Nanobody variants against a bacterial DUF86 domain-containing protein

The target, a bacterial DUF86 domain-containing protein: MPIEPDDVVLNKAAIIERSLRRVREEYAADPELRNFTHIDAMTLNIERACQAAIDLALHVVSVRHLGMPQSSGDAFKLLNRAGLLSVKISAAMSSMTGFRNIAVHEYQDLSLEVLHSIAEAGWLDLVAFCREMGVEIRI

The starting nanobody, numbered sequentially rather than by an antibody scheme: QLQLVESGGGLVQAGGSMRLSCAASRNIDNLLVGWHRQAPGKQRELVAKIYGSVTWLADSVKGRFTISRDNTKNTVYLQMNSLKVEDTAVYYCAAHKLWSPLAYWGQGTQVTVSS

Predicted starting complex, target first:
Amino acid sequence: MPIEPDDVVLNKAAIIERSLRRVREEYAADPELRNFTHIDAMTLNIERACQAAIDLALHVVSVRHLGMPQSSGDAFKLLNRAGLLSVKISAAMSSMTGFRNIAVHEYQDLSLEVLHSIAEAGWLDLVAFCREMGVEIRI
Amino acid sequence: QLQLVESGGGLVQAGGSMRLSCAASRNIDNLLVGWHRQAPGKQRELVAKIYGSVTWLADSVKGRFTISRDNTKNTVYLQMNSLKVEDTAVYYCAAHKLWSPLAYWGQGTQVTVSS
Repeated sequence: MPIEPDDVVLNKAAIIERSLRRVREEYAADPELRNFTHIDAMTLNIERACQAAIDLALHVVSVRHLGMPQSSGDAFKLLNRAGLLSVKISAAMSSMTGFRNIAVHEYQDLSLEVLHSIAEAGWLDLVAFCREMGVEIRI
Repeated sequence: QLQLVESGGGLVQAGGSMRLSCAASRNIDNLLVGWHRQAPGKQRELVAKIYGSVTWLADSVKGRFTISRDNTKNTVYLQMNSLKVEDTAVYYCAAHKLWSPLAYWGQGTQVTVSS
């Protein structure tokens, strides 16, 4: 069941929307992922979208009193346990936190294949996350 | 542990059609599944991939190949039409979670296109 989004949820969803639009723009400019300027801009915006999704989830966990998350990925599991997030999207968002950690801490270990997959399809997971949190975003 | 088994390969004449199957040992709903091929003496190349309803095809096969999935059978298909001798290769199925580089590979199936 969708929840009524508050201002924080709306603001985080707007960051996700803007960041994903930028990811698609940068990918269209360099779809072969050969230009490090475009790759860096794309990766930064993937990280921004991922962080905003984590922040959105943590906010909802806090305001709905759903427990104390042990990690960023734990927030999505708490949302699923509370019936606010489907099993499929909870699993996808937990995987996303793994990528986000690599993008922030181990940038040189990023897989170009994963970057291709995110730019081509992975943004759908974040759109679905926003929808399940009560916000329709358009990419 | 995820197991992938390719089938459907064989010998076909140029201009013909063939369908490859990649059967997974468990649910593939959250997996990006791709077909790769390796011709003798060449590097393995990505041919097609699918995640949910979103597909991608390499330029060399656009208009001739399609990729689809049946989640009830945990199977991904590669339909190959208008086959060319240049499509001769071992075709491998690979799968990974979208946000992770960890991949599982099948053993491959030979496709041979004769003139």

All structures and mutation effects described here come from computational prediction, not from measurement.

1. With L32N, in the nanobody's CDR1, the modelled interface deteriorates. The leucine rests against target S117, whereas asparagine hydrogen-bonds to it. Binder K49 also bonds to S117 and gives up its salt bridge to target E120. New contacts from binder W56 and H96 to target H116 and E113 apparently do not compensate, so the starting design remains the template.

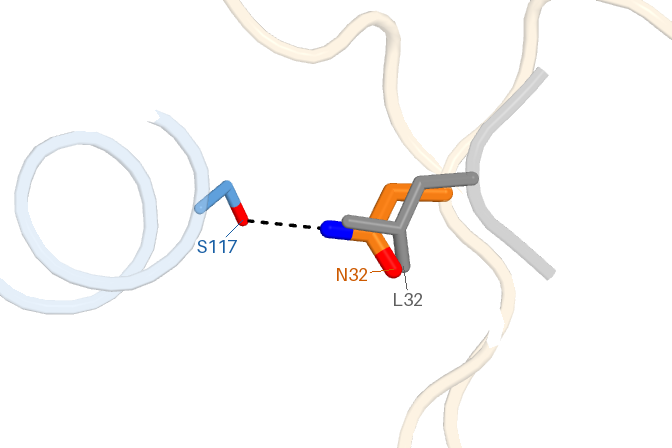
L32N beside target S117, with the old side chain in gray, the new one in orange and the target in blue. Each close-up shows one of several predicted models, with close polar atoms joined by dashes; the text goes by what most predictions agree on, which may be fewer bonds.

2. H96N, in CDR3, makes the modelled interaction stronger. The histidine only grazes target E113 and S117, and asparagine finds no steady partner, but binder L98 now reaches target I118. The smaller residue may let the loop settle against the helix. This variant becomes the template.

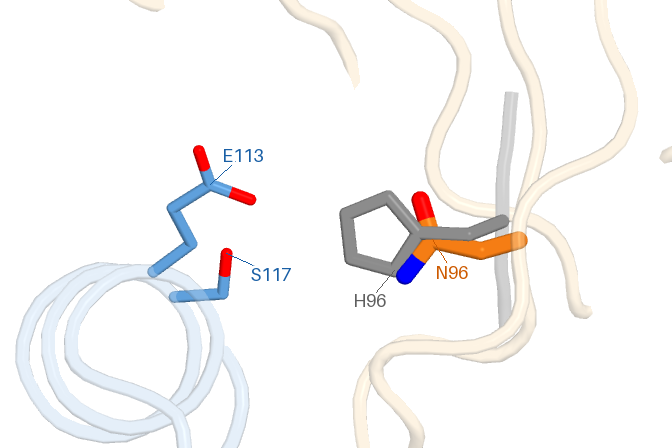
H96N with target E113 and S117.

3. N30Q lengthens a CDR1 side chain, and the modelled interaction gets much weaker. The asparagine lies against target K88 and hydrogen-bonds to its backbone. With glutamine, the nanobody cannot be placed reliably. A backbone partner has little freedom to adjust, so the extra methylene may put the amide out of register.

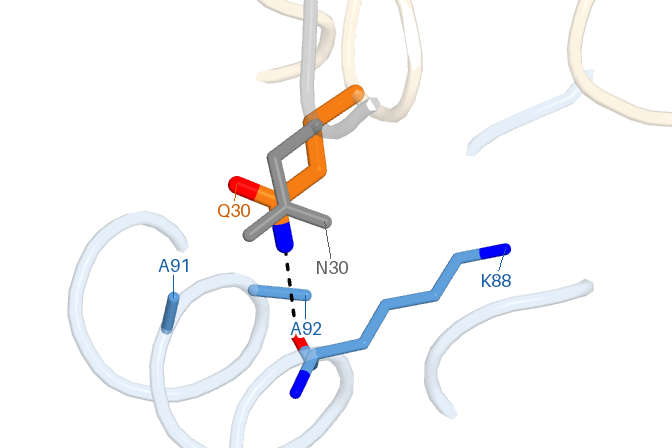
N30Q near target K88, A91 and A92.

4. When CDR3 takes L98P, the modelled interface improves greatly. Leucine touches target S117, I118, A121 and G122. Proline keeps the A121 contact and adds a hydrogen bond from its own backbone to S117. Binder L32 also gains contact with target S117 and A121, and binder Y51 with target L124. The ring probably holds the loop in a shape that seats the neighbouring residues well. The mutation is carried forward.

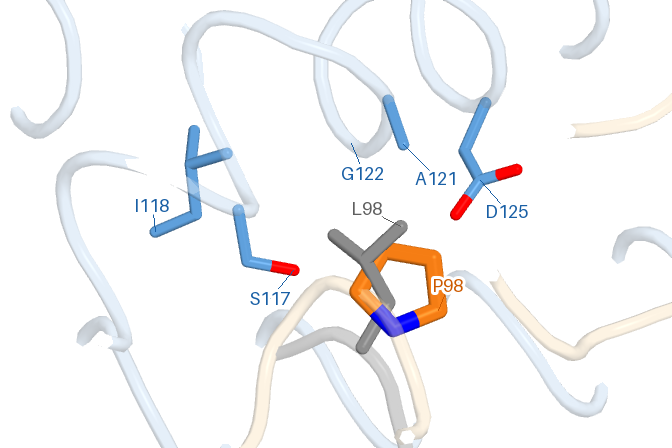
L98P among target S117, I118, A121, G122 and D125.

5. L57Y, in CDR2, leaves the modelled interface essentially unchanged. Neither side chain has a lasting contact with the target, which probably explains the indifference, although binder L32 slips off target S117. The template keeps its leucine.

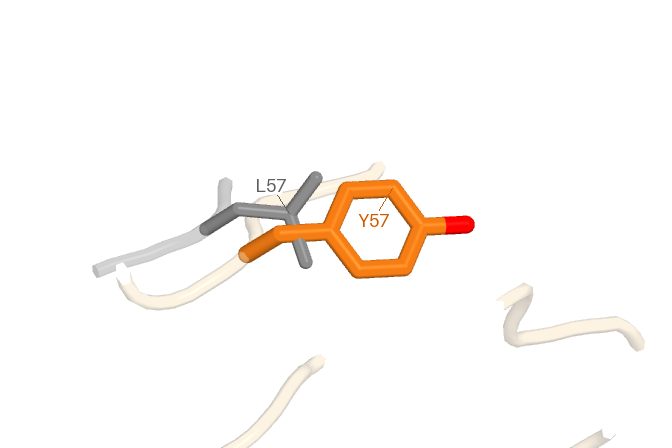
L57Y, with no target residue close enough to be drawn.

6. The CDR3 mutation W99Y weakens the modelled interaction sharply. Tryptophan sits in a largely hydrophobic pocket between helices, lined by target C50, S95, M96, F99, I118, G122 and L126, and hydrogen-bonds to target D125. Tyrosine stays in the pocket and bonds to the backbone of G122, a residue that binder P98 now also touches, but it loses C50, S95, L126 and the D125 bond. The smaller ring seems unable to fill the space.

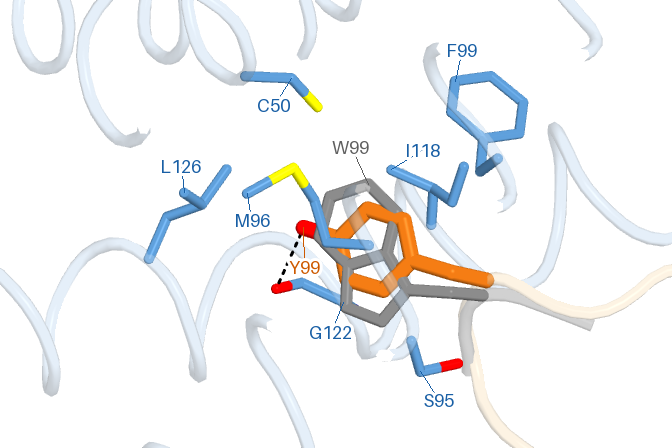
W99Y surrounded by target C50, S95, M96, F99, I118, G122 and L126.

7. Combining K49N and Y51R in CDR2 with W99M in CDR3 makes the modelled interface deteriorate severely. In the template, K49 forms a salt bridge with target E120, Y51 lies across target A121, L124 and D125, and W99 fills the pocket. The variant has no dependable docking arrangement. Losing both aromatic rings is a plausible cause, but the mutations cannot be judged separately.

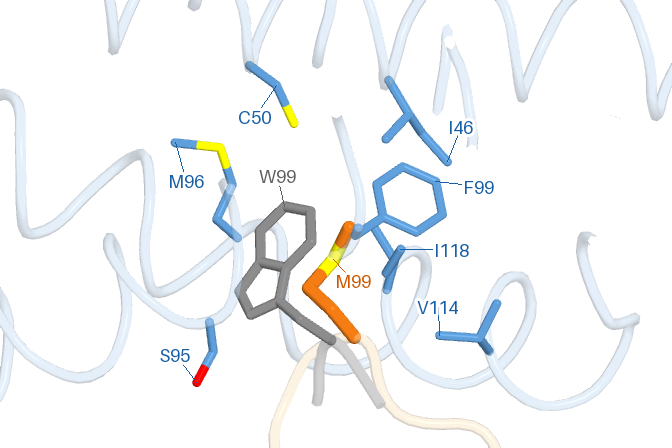
W99M, with the variant laid onto the template's pose, near target I46, C50, M96, F99 and I118.

8. With Y51F alone, the modelled interaction becomes far weaker. Phenylalanine still covers target A121 and L124, but it loses the contact and hydrogen bond with target D125. Binder D29 also comes away from target K88. Since only a hydroxyl has been removed, its bond to the aspartate looks important.

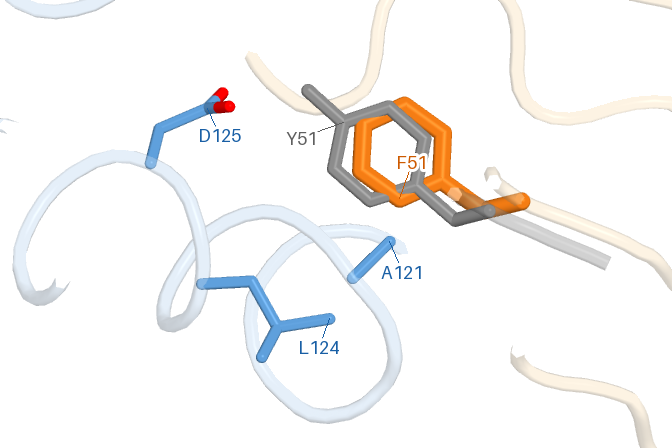
Y51F against target A121, L124 and D125.

9. L32W enlarges a CDR1 side chain, and the modelled interface deteriorates badly. Where leucine meets target S117 and A121, tryptophan reaches over to hydrogen-bond with target D125, and the nanobody shifts. Binder K49 loses its salt bridge, and Y51 leaves target A121 and L124 for K88. Binder W56 and W99 pick up target L124 and I46, respectively, but the indole appears too bulky for the original fit.

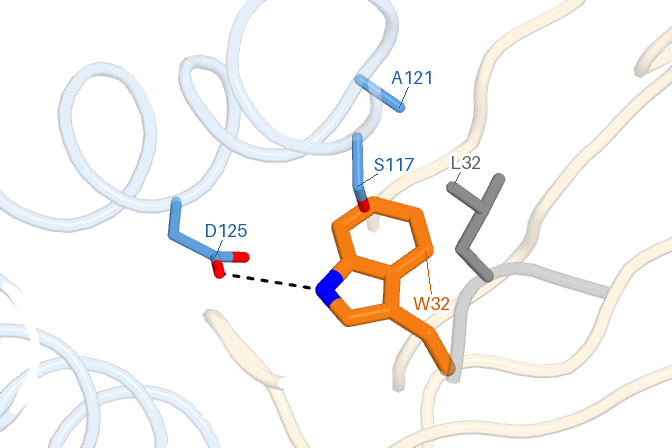
L32W with target S117, A121 and D125.

10. W99P gives a much weaker modelled interaction. The prediction no longer settles on a placement, so there are no new contacts to interpret. Proline presumably cannot reach into the pocket as tryptophan does, and it has no NH to offer target D125.

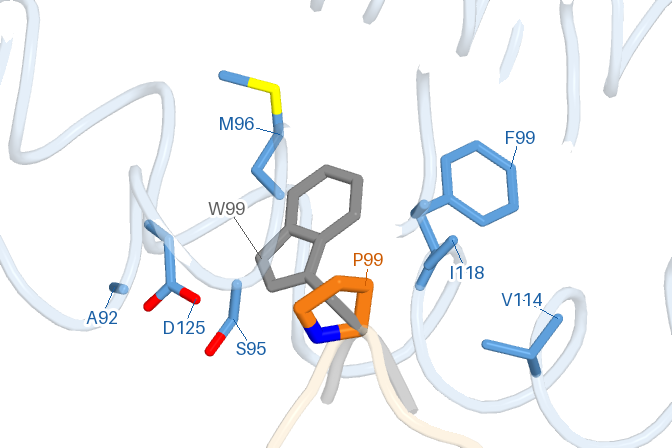
W99P, superposed on the template's pose, near target S95, M96, F99, I118 and D125.

11. After Y51W, the modelled interface deteriorates steeply. Tyrosine combines contact along target A121 and L124 with the bond to D125, whereas tryptophan leaves the complex uncertain. An indole can also donate a hydrogen bond, but its size and donor position probably suit this helical surface poorly.

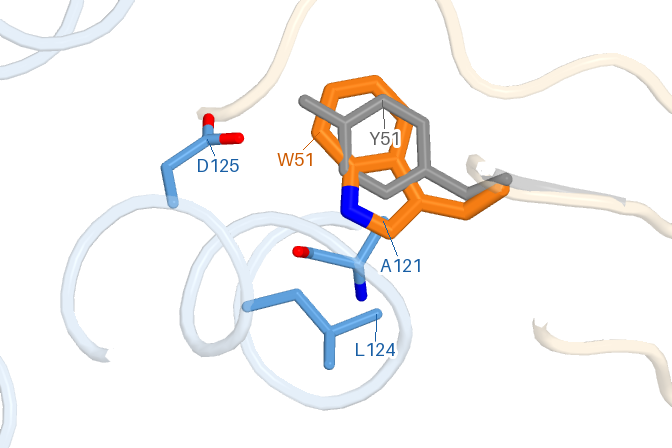
Y51W, laid onto the template's pose, beside target A121, L124 and D125.

12. The L32F variant has a far weaker modelled interaction. Leucine fits against target S117 and A121, while phenylalanine yields no trustworthy arrangement. Together with L32W, this suggests that there is too little room here for an aromatic ring.

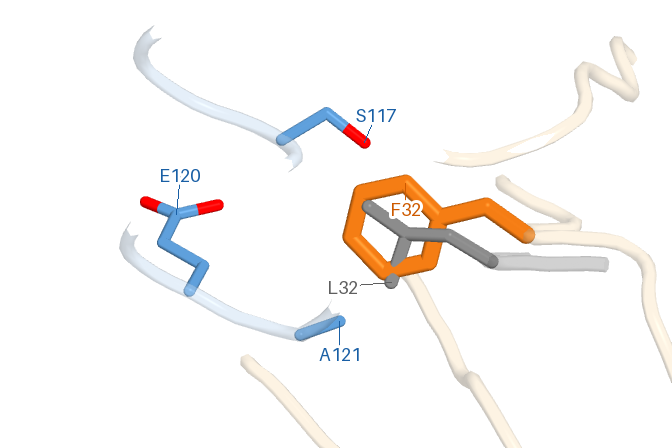
L32F near target S117, E120 and A121.

13. V54L in CDR2 comes with P98N and W99F in CDR3, and the modelled interface deteriorates greatly. In the template, V54 touches target L124, P98 bonds through its backbone to target S117, and W99 occupies the pocket. The variant cannot be docked with confidence. A looser loop and a smaller ring with no hydrogen-bond donor could both contribute, though no mutation is isolated.

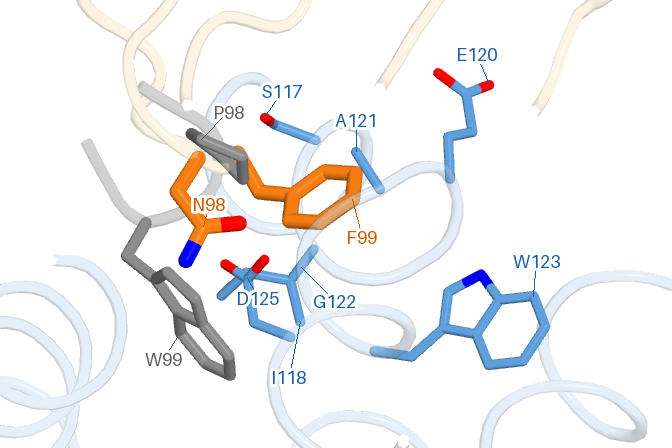
W99F and P98N, overlaid on the template's pose, with target S117, I118, A121, G122 and D125.

14. With L31Y in CDR1, W56I in CDR2 and N96H in CDR3, the modelled interaction gets stronger. Isoleucine leans on target E120, where tryptophan had no steady contact, while position 31 engages the target in neither form. Restoring histidine swaps the hydrogen bond that N96 makes to target S117 in the current template for a glancing touch, and binder P98 moves its contact from target A121 to G122. The I56 contact is a plausible source of the gain, but the credit belongs to the set. All three mutations enter the template.

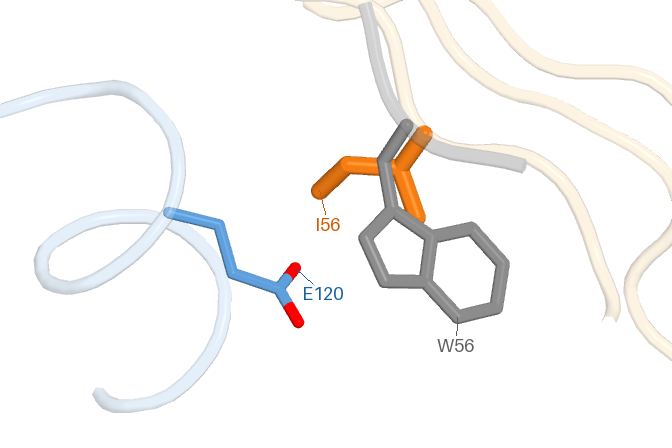
W56I next to target E120.

15. Y51N, H96N and W99M together make the modelled interaction much weaker. The variant has no reliable placement. H96 only brushes target S117, and asparagine was favourable there earlier, so the likelier cause is the loss of Y51 and W99, with their broad contacts and their bonds to target D125.

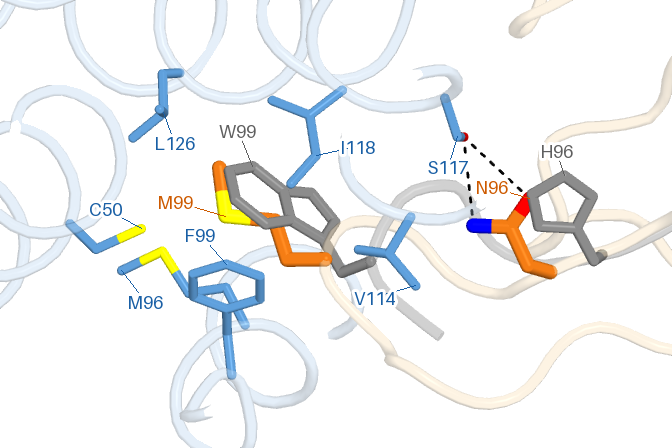
W99M and H96N with target C50, M96, F99, V114, S117, I118 and L126.

16. P98S causes a large deterioration in the modelled interface. Serine keeps the backbone bond to target S117 and adds a hydrogen bond to target D125, but it loses target G122, and binder Y51 loses target L124. As with leucine at this position, the missing ingredient may be proline's restraint on the loop, which an extra hydrogen bond does not replace.

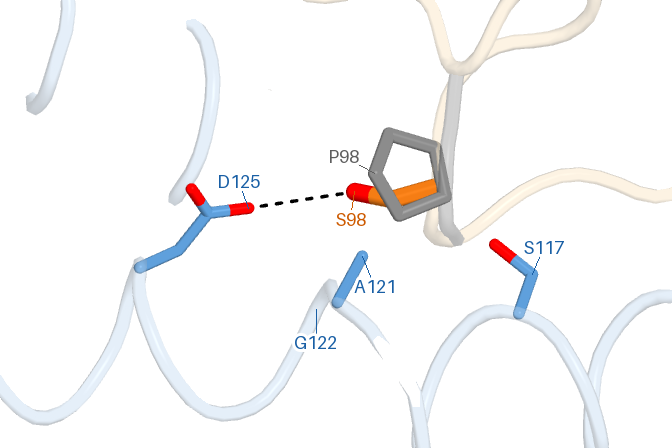
P98S among target S117, A121, G122 and D125.

The best design overall is variant 14, which differs from the start by L31Y, W56I and L98P, position 96 having returned to histidine. Its modelled interface is greatly improved over the start and is predicted with confidence.

Its sequence: QLQLVESGGGLVQAGGSMRLSCAASRNIDNYLVGWHRQAPGKQRELVAKIYGSVTILADSVKGRFTISRDNTKNTVYLQMNSLKVEDTAVYYCAAHKPWSPLAYWGQGTQVTVSS

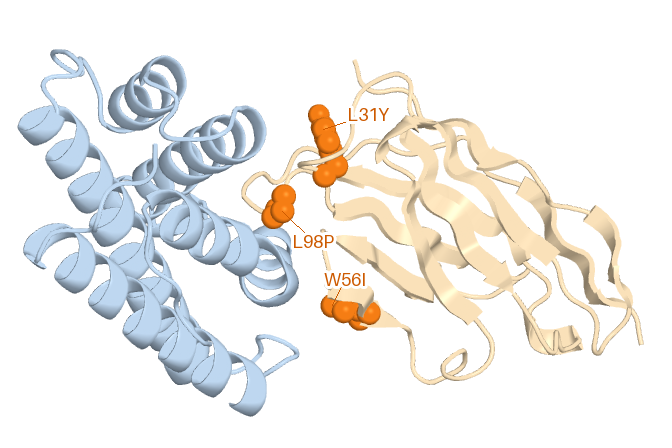
The whole final complex, with the target in pale blue, the nanobody in pale orange and the side chains that differ from the start as orange spheres.

Against this target, the predictions favour a binder built around W99, Y51 and P98. Position 99 calls for tryptophan, which fills the hydrophobic pocket between helices, and position 51 for tyrosine, whose ring covers target A121 and L124. Both hydrogen-bond to target D125, and even aromatic substitutes fare poorly. Proline is preferred at 98, probably because it shapes CDR3 while its backbone bonds to target S117.

Around this core, the models favour a medium-sized aliphatic leucine at 32 and a short amide, asparagine, at 30 for the backbone of target K88. The best design also has K49 and I56 against target E120, D29 against K88, V54 against L124 and P101 against V114, although none of these binder positions is tested alone. The changes to avoid are aromatic bulk or asparagine at 32, a longer side chain at 30, a more flexible residue at 98, and new hydrogen bonds bought at the cost of the existing fit.